Fitting an antibody to a site of mixed charge and hydrophobicity

How can one binding surface satisfy positive charges, negative charges and oily side chains at once? That is the problem posed by a largely helical site on our target, a polymerase nucleotidyl transferase domain-containing protein from the FCB group. Its leucines and tyrosines can gain from being buried, while its charged groups need partners to replace any water they give up.

The target sequence: MKKKTKYLSRLIRLYVNAIDPKTEVILYGSRARGDERPDSDWDILVLTDYSVDLVTERKFRDKLYDLELDTGEPLSIFVYYKNDWQTKQRITPFYENVTREGLRI

The starting antibody Fv: VH: EVKLQESGAELVKPGASVKLSCKASGYTFTDYDYDWVKQRPGQGLEWIGNIYPDDGETNYNEKFKNKATLTVDTSSSTAYMQLSSLTSDDSAVYYCARSIVWYRGDPYTIMDFWGQGTSVTVSS VL: DIVMTQSQKFMSTSVGDRVSITCKASQNVENAVSWYQQKPGKSPKPLIYWASNRFTGVPDRFTGSRSGTDFTLTISNVQSEDLADYFCEQSFGSPLTFGAGTKLELK

Predicted structure:
């Protein structure tokens, strides 16, 4: 893992912990593969152990937007209930890509 | 559970050297930098330097570059600081801390977890 | 070296009060300022990073703010367990430097 990826991953973990430290956080996409361009997004999946409503999703999105402003790095986030992720999303290309290349952070 | 366990108190003679340890557990040691901080009784905090475990890269406060040597042993998840040519001014509590670094031109450092400290007493 | 000045060495307060501890940087340090709490015989406890972000587990009565080179730690509704030394620290430039501390005491 590149040094920059390690550093931002620790910051992502720190910022997400302000909302819920028990979440699983997965980095995927080019930053996880290591073939990113300098302006590539940081693709982030947050998995909760409870159902996710719009209010809860907004808390995570707002906190990571703060991180985007603080670091100048473009962040892209999805938030799912882990059970929904493992059942409803299992058949999607998105799920397959994240499972193959995702890095737990 | 994140833990930084520092070595026990040291009573040493002037002119000697001492090697302090800081053992990490509950996370991946090589994902963080390790900072060392000095505190004399009733006084503020002084940053000594830091070390990144993957490549051994170090940055020292100029004040301590001839006093302190920072090393790591990744196989034991332990950061070390050796203090040389001890004098009474070196009597202090020494903390290790893990840190997150981010570069926005210059490094921004976040020390998010501290060890319990090691007391060093240099007596004549 | 960047100097972090905490002009008040001591501050007296009462439980339930609102107190503001200040720290001035000798130059622009952007938002690269942290705040720590230290009780006798204990290691520093991280409270705030990057001027205004609370570490996990820090009560929301602790808030950090910045105005230029002036940084403030505000404690609303002070509790008896908040009586401690408070240090600011800059991490914008090497070496990292700390303020001399402000001791919060009970009136």
């Amino acid at each position: 893992m590149k040094k920059k990826t390690k550093y931002l991953s620790r910051l992502i973990r720190l910022y997400v912990n302000a909302i819920d430290p028990k979440t699983e956080v997965i980095l995927y996409g080019s930053r996880a593969r290591g073939d990113e361009r300098p302006d590539s997004d940081w693709d982030i999946l947050v998995l909760t152990d409870y159902s996710v409503d719009l209010v809860t999703e907004r808390k995570f999105r707002d906190k990571l937007y703060d991180l985007e402003l603080d670091t100048g790095e473009p962040l892209s986030i999805f938030v799912y209930y882990k059970n929904d992720w493992q059942t409803k999303q299992r058949i999607t290309p998105f799920y397959e890509n994240v499972t193959r290349e995702g890095l737990r952070i | 559970e994140v833990k930084l366990q520092e070595s026990g108190a040291e009573l040493v003679k002037p002119g000697a050297s001492v090697k302090l340890s800081c053992k990490a557990s509950g996370y991946t040691f090589t994902d963080y930098d390790y900072d060392w901080v000095k505190q004399r009784p009733g006084q503020g905090l002084e940053w000594i330097g830091n070390i990144y475990p993957d490549d051994g890269e170090t940055n020292y406060n100029e004040k301590f570059k001839n006093k302190a040597t920072l090393t790591v042993d990744t196989s034991s998840s332990t950061a070390y600081m050796q203090l040389s040519s001890l004098t009474s001014d070196d009597s202090a509590v020494y903390y290790c801390a893990r840190s997150i670094v981010w570069y926005r031109g210059d490094p921004y450092t976040i020390m998010d977890f501290w060890g319990q400290g090691t007391s060093v007493t240099v007596s004549s | 070296d960047i100097v972090m000045t905490q002009s008040q060495k001591f501050m007296s307060t009462s439980v339930g009060d609102r107190v503001s501890i200040t720290c001035k940087a000798s130059q622009n340090v952007e938002n690269a300022v942290s705040w720590y709490q230290q009780k006798p015989g204990k290691s520093p406890k991280p409270l705030i990073y990057w001027a205004s972000n609370r570490f996990t587990g820090v009560p929301d009565r602790f808030t950090g703010s910045r105005s230029g080179t002036d940084f403030t730690l505000t404690i609303s509704n002070v509790q008896s367990e908040d009586l401690a030394d408070y240090f600011c620290e800059q991490s914008f430039g090497s070496p990292l430097t700390f303020g001399a501390g402000t001791k919060l005491e009970l009136k």

Every structure and every verdict on binding here comes from computation, not experiment. Binder residues are marked VH or VL and numbered sequentially along each chain, not by an antibody scheme. Each step starts from the best design so far and is judged against it.

1. Should we expect better or worse binding from VH tyrosine 32 to glutamate with VL tyrosine 49 to tryptophan? Neither: it is predicted to be about the same. VH Glu32 keeps the tyrosine's contact with target Arg10 and adds a salt bridge. VL Trp49 still covers target Leu14 and Tyr15, now hydrogen bonding to the latter, while VL Trp50 loses target Thr71. The new bonds bring no net advantage, so we keep the starting design.

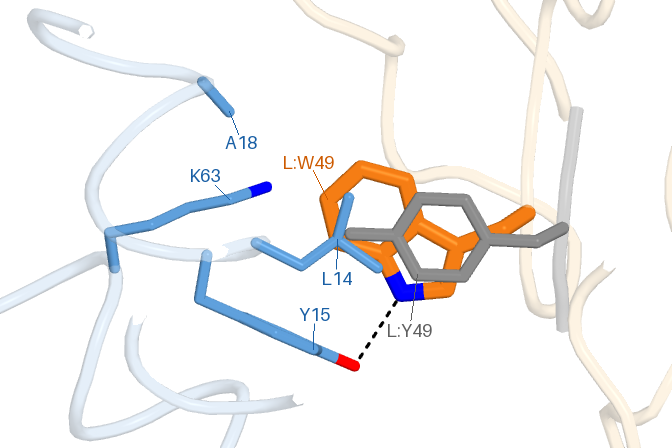
VL tyrosine 49 to tryptophan, with the old side chain gray, the new one orange, and target Leu14, Tyr15, Ala18 and Lys63 blue. In every panel, a dashed line is a polar contact in that particular model; some don't hold up in repeat predictions, and the text doesn't count them.

2. Will VH tyrosine 32 to serine with VL tyrosine 49 to methionine keep, gain or lose binding? It is expected to lose a great deal. One ring lay against target Arg10, the other against target Leu14 and Tyr15, and without them the model cannot place the binder reliably. Lost aromatic packing is a plausible cause, though we cannot apportion the blame.

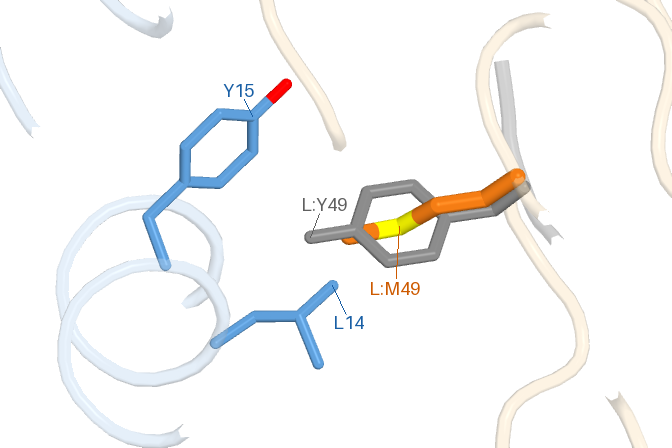
VL tyrosine 49 to methionine, laid onto the earlier pose beside target Leu14 and Tyr15.

3. Does VH aspartate 31 to tyrosine with VH aspartate 33 to alanine cost us anything? Yes, predicted binding falls sharply. In CDR-H1, VH Asp31 formed a salt bridge with target Arg10, and VH Asp33 grazed target Tyr7. No dependable complex emerges, perhaps because acids have been removed opposite a basic stretch of helix.

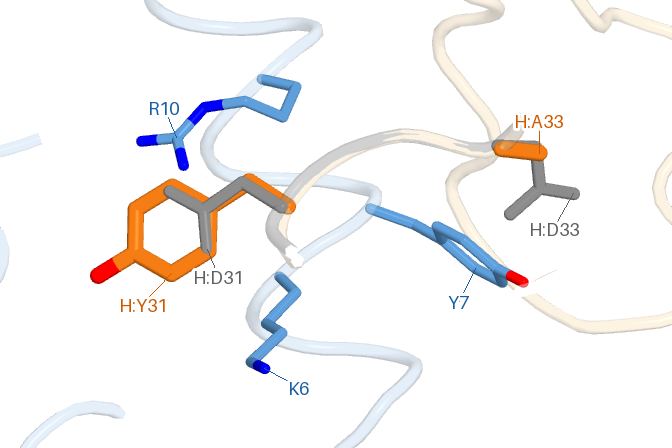
VH aspartate 31 to tyrosine and aspartate 33 to alanine, laid onto the earlier pose near target Lys6, Tyr7 and Arg10.

4. Is VH tyrosine 52 to arginine with VL phenylalanine 55 to serine predicted to make the better binder? No, a far worse one. VH Tyr52 rested on target Lys3, and VL Phe55 brushed target Leu14. The variant's placement is uncertain. An arginine facing lysines may be repelled, but the pair does not isolate that effect.

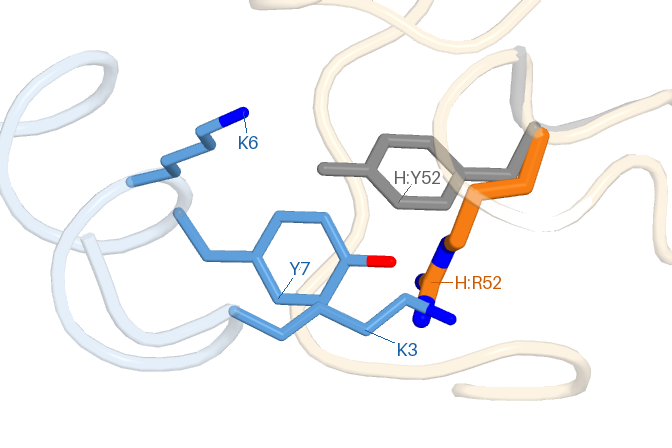
VH tyrosine 52 to arginine, laid onto the earlier pose near target Lys3, Lys6 and Tyr7.

5. Following VH isoleucine 100 to leucine and VH valine 101 to aspartate, how does the binder compare? Its modelled binding is far worse. In CDR-H3, the isoleucine lay against target Arg10 and Leu11, and the valine against target Tyr7. The model finds no convincing arrangement for the variant. Altered branching or the cost of burying a charge could be responsible.

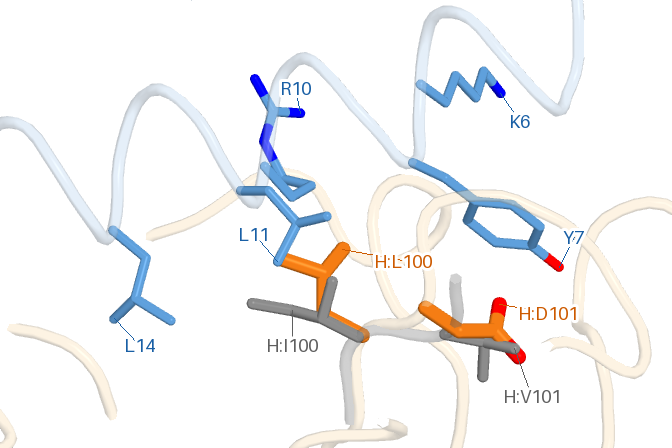
VH isoleucine 100 to leucine and valine 101 to aspartate, laid onto the earlier pose near target Tyr7, Arg10 and Leu11.

6. Is VH tryptophan 102 to phenylalanine predicted to strengthen or weaken binding? To weaken it greatly. This CDR-H3 tryptophan spans target Lys4, Tyr7, Leu8 and Leu11 and reaches across to target Thr71 and Glu73. With phenylalanine, no trustworthy pose is found. The smaller ring probably fills that space less well.

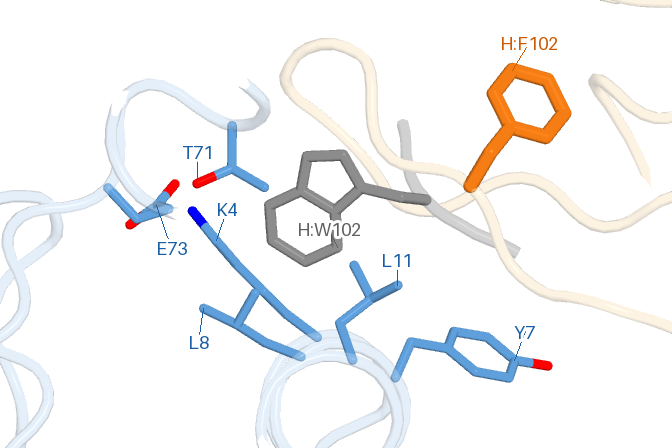
VH tryptophan 102 to phenylalanine among target Lys4, Tyr7, Leu8, Leu11, Thr71 and Glu73.

7. Would VH aspartate 31 to tyrosine alone bind better or worse? Far worse, the prediction says. The salt bridge to target Arg10 can no longer form, and the binder again has no reliable placement. This substitution suffices for a loss like that in step 3, suggesting that the arginine needs its acidic partner here.

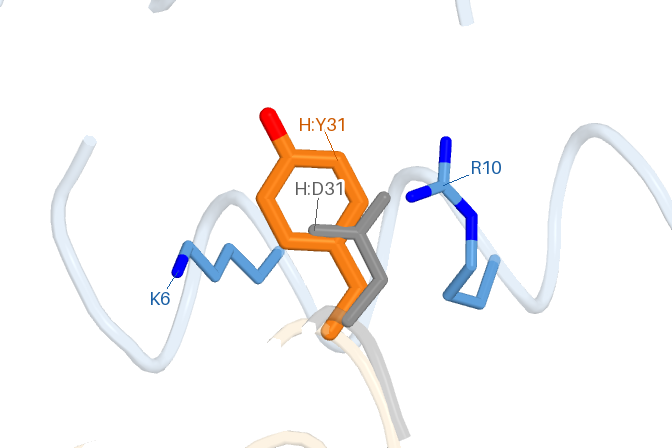
VH aspartate 31 to tyrosine, laid onto the earlier pose beside target Lys6 and Arg10.

8. Do we expect VH tyrosine 52 to aspartate to keep, gain or lose binding? It is predicted to gain. Where the CDR-H2 ring merely leaned on target Lys3, the carboxylate forms salt bridges with target Lys3 and Lys6. VH Asp33 also settles against target Tyr7. Charge pairing is the likely reason, consistent with the arginine variant in step 4. This becomes the best design so far.

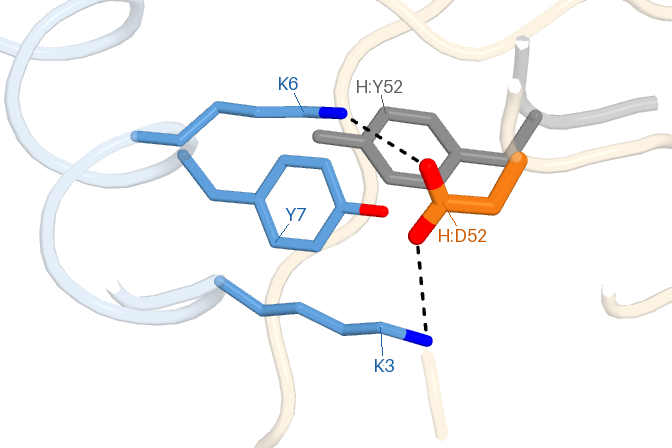
VH tyrosine 52 to aspartate beside target Lys3, Lys6 and Tyr7.

9. Is there a price for VH valine 101 to proline? No, computed binding holds. The proline meets target Lys6 and Arg10 instead of Tyr7. VH Tyr103 picks up target Lys4 and Tyr7, and VL Thr56 hydrogen bonds to the backbone of target Asn17. However, VH Asp33 lets go of target Tyr7, and VH Trp102 of target Lys4. The exchanges seem to cancel, and the valine stays.

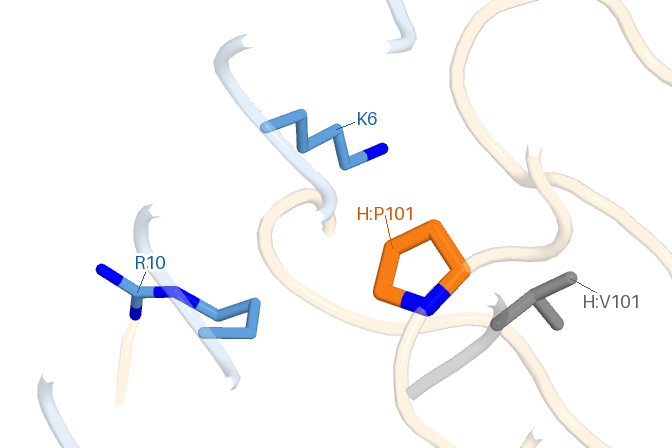
VH valine 101 to proline near target Lys6 and Arg10, with the old binder laid onto the new pose.

10. Does VL tyrosine 49 to leucine give the better binder? No, it is predicted to be worse. This framework position still touches target Leu14 and Tyr15, and hydrogen bonds even appear from VH Trp102 to the backbone of target Thr71 and from VL Asn53 to target Asp70. The contacts do not explain the loss, although a preference for a broad ring would fit steps 1 and 2 as well.

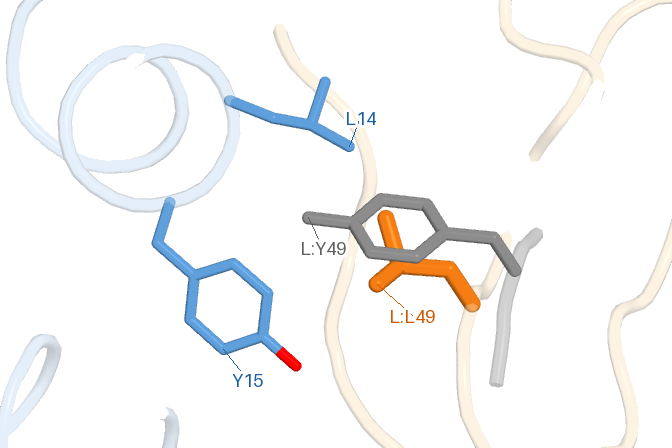
VL tyrosine 49 to leucine beside target Leu14 and Tyr15.

11. After VH proline 107 to serine, where does the binder stand? It is modelled to bind comparably. Neither residue makes lasting contact with the target from this CDR-H3 position, though VL Asn53 loses its hydrogen bond to target Lys63. The best design so far is unchanged.

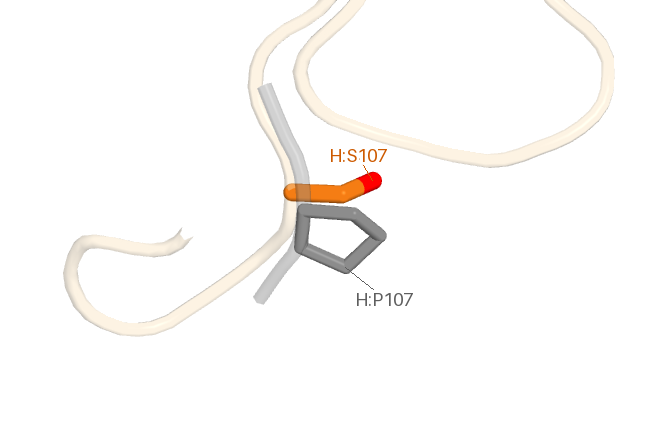
VH proline 107 to serine, with no target residue near enough to draw.

12. Should VH tryptophan 102 to tyrosine with VL asparagine 53 to arginine strengthen or weaken binding? The pair is predicted to weaken it. Of the tryptophan's partners, VH Tyr102 retains only target Leu11, turning to touch and hydrogen bond with target Tyr15. VL Arg53 trades hydrogen bonds to target Tyr15 and Lys63 for a salt bridge with target Asp70. The binder shifts, and target Arg10 leaves VH Asp31 for VH Asp33 and Asp52. The new pairings apparently do not repay what is lost.

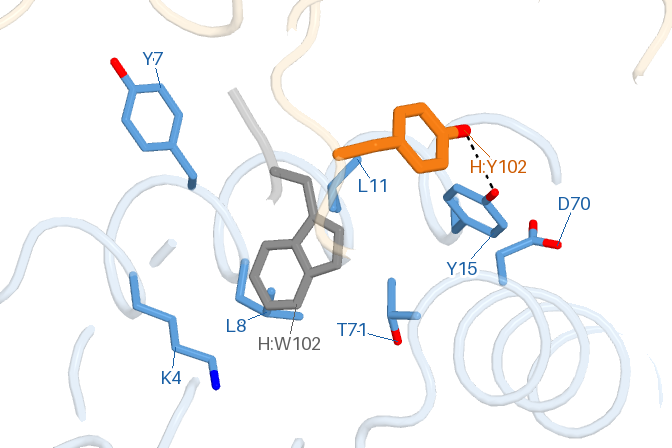
VH tryptophan 102 to tyrosine among target Lys4, Leu8, Leu11, Tyr15 and Thr71.

13. Suppose we order VH aspartate 55 to tryptophan: should it bind better or worse? Worse, with a large predicted drop. A CDR-H2 salt bridge to target Lys3 becomes simple packing. Elsewhere, VH Tyr103 replaces VH Ile100 against target Tyr7, VH Arg104 reaches target Asp70, and VL Asn53 loses its hydrogen bond to target Tyr15. Bulk seems a poor substitute for charge beside this lysine.

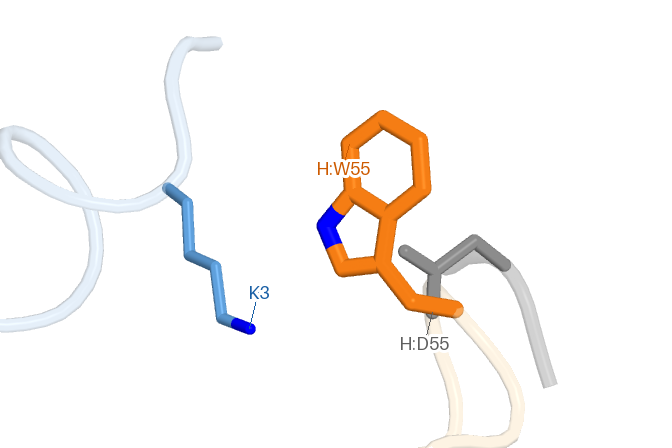
VH aspartate 55 to tryptophan beside target Lys3.

14. Is binding kept, gained or lost with VH tryptophan 102 to phenylalanine and VH tyrosine 108 to phenylalanine? We expect a loss. VH Phe102 holds target Leu8, Leu11, Thr71 and Glu73 but no longer reaches Lys4. VH position 108 has no persistent target partner before or after. Together with step 6, this points to the smaller ring at VH 102.

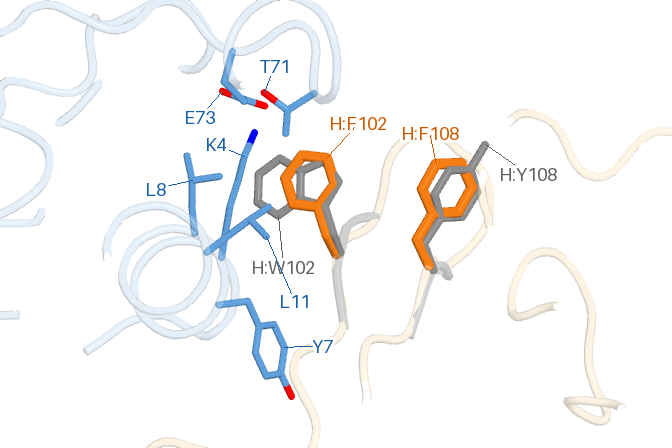
VH tryptophan 102 and tyrosine 108, each to phenylalanine, with target Lys4, Leu8, Leu11, Thr71 and Glu73.

15. Does VH proline 107 to serine with VL serine 91 to glycine cost any binding? No, predicted binding improves. Neither position engages the target steadily, before or after, yet VH Trp102 gains a hydrogen bond to the backbone of target Thr71. Since the VH substitution alone was neutral, the CDR-L3 glycine appears to matter, by itself or in combination. It may let the loops settle differently; the new bond is an incomplete explanation, having also appeared in step 10. Both substitutions are carried forward.

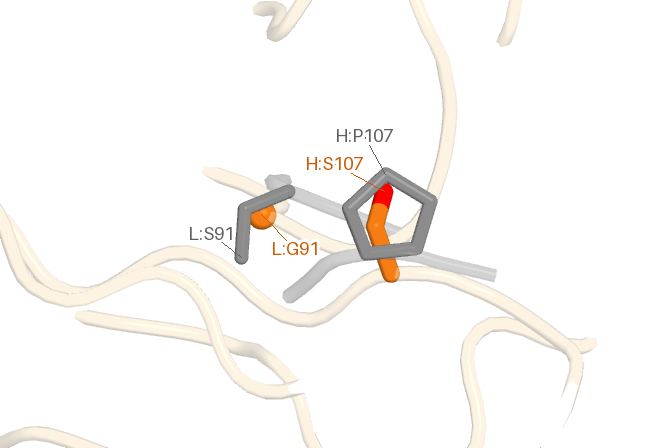
VH proline 107 to serine and VL serine 91 to glycine, with no target residue near enough to draw.

16. Do VH aspartate 54 to tryptophan and VH arginine 104 to lysine make the better binder? No, it is predicted to be far worse. VH Trp54 touches target Lys6 without the former salt bridge, and VH Lys104 meets target Asp70 instead of Thr71. The binder moves, parting VH Asp31 and Tyr32 from their salt bridge and packing with target Arg10. The lost acid is a reasonable suspect, but neither substitution is tested alone.

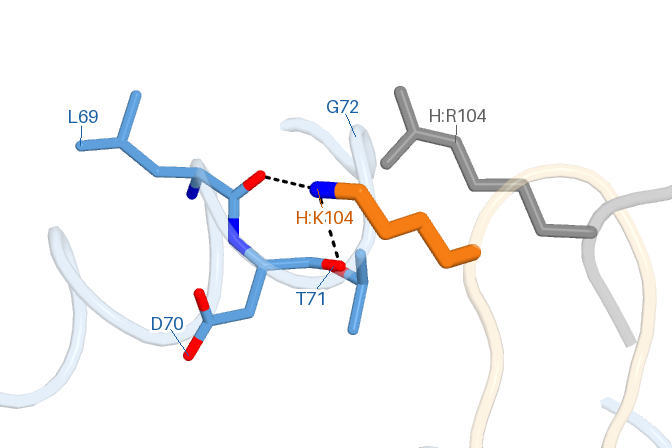
VH arginine 104 to lysine beside target Leu69, Asp70, Thr71 and Gly72.

17. With VH tyrosine 32 to glutamate and VH valine 101 to leucine, how does binding compare? It is computed to be worse. VH Glu32 adds a salt bridge to its contact with target Arg10, and VH Leu101 presses on target Tyr7, which the valine only skimmed. But that arginine exchanges VH Asp31 for VH Asp112 and lies near the like-charged VH Arg98, while VH Trp102 loses its hydrogen bond to target Thr71. These disturbances may outweigh the local gains.

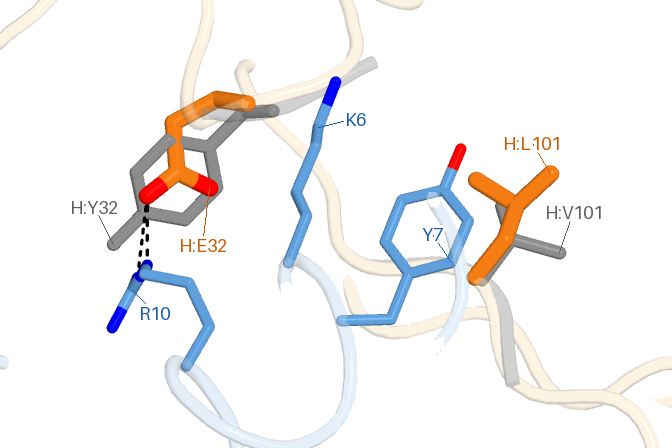
VH tyrosine 32 to glutamate and valine 101 to leucine near target Lys6, Tyr7 and Arg10.

The best design overall comes from step 15 and is predicted to bind far better than the start. It carries VH tyrosine 52 to aspartate, VH proline 107 to serine and VL serine 91 to glycine, and its interface is modelled with confidence.

Its sequence: VH: EVKLQESGAELVKPGASVKLSCKASGYTFTDYDYDWVKQRPGQGLEWIGNIDPDDGETNYNEKFKNKATLTVDTSSSTAYMQLSSLTSDDSAVYYCARSIVWYRGDSYTIMDFWGQGTSVTVSS VL: DIVMTQSQKFMSTSVGDRVSITCKASQNVENAVSWYQQKPGKSPKPLIYWASNRFTGVPDRFTGSRSGTDFTLTISNVQSEDLADYFCEQGFGSPLTFGAGTKLELK

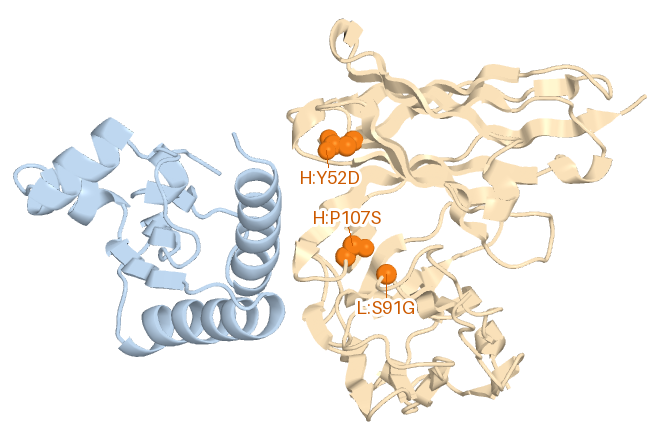
The whole final complex, with the target pale blue, the binder pale orange and side chains that differ from the start as orange spheres.

So what does this target want? Opposite its basic residues, the predictions favor acids: VH Asp52, Asp54, Asp55 and Glu57 around target Lys3 and Lys6, and VH Asp31 at target Arg10. Over its hydrophobic surface they favor large nonpolar side chains: VH Trp102 between target Leu8, Leu11 and Thr71, flanked by VH Ile100 and VL Trp50, with an aromatic ring at VL 49 covering target Leu14 and Tyr15. Away from direct contact, they favor the small pair VH Ser107 and VL Gly91.

They argue against replacing those acids with bulky or positive residues, shrinking VH Trp102, or putting an aliphatic side chain at VL 49. Nor do they reward every added salt bridge, so judge each by what it displaces as well as by what it adds.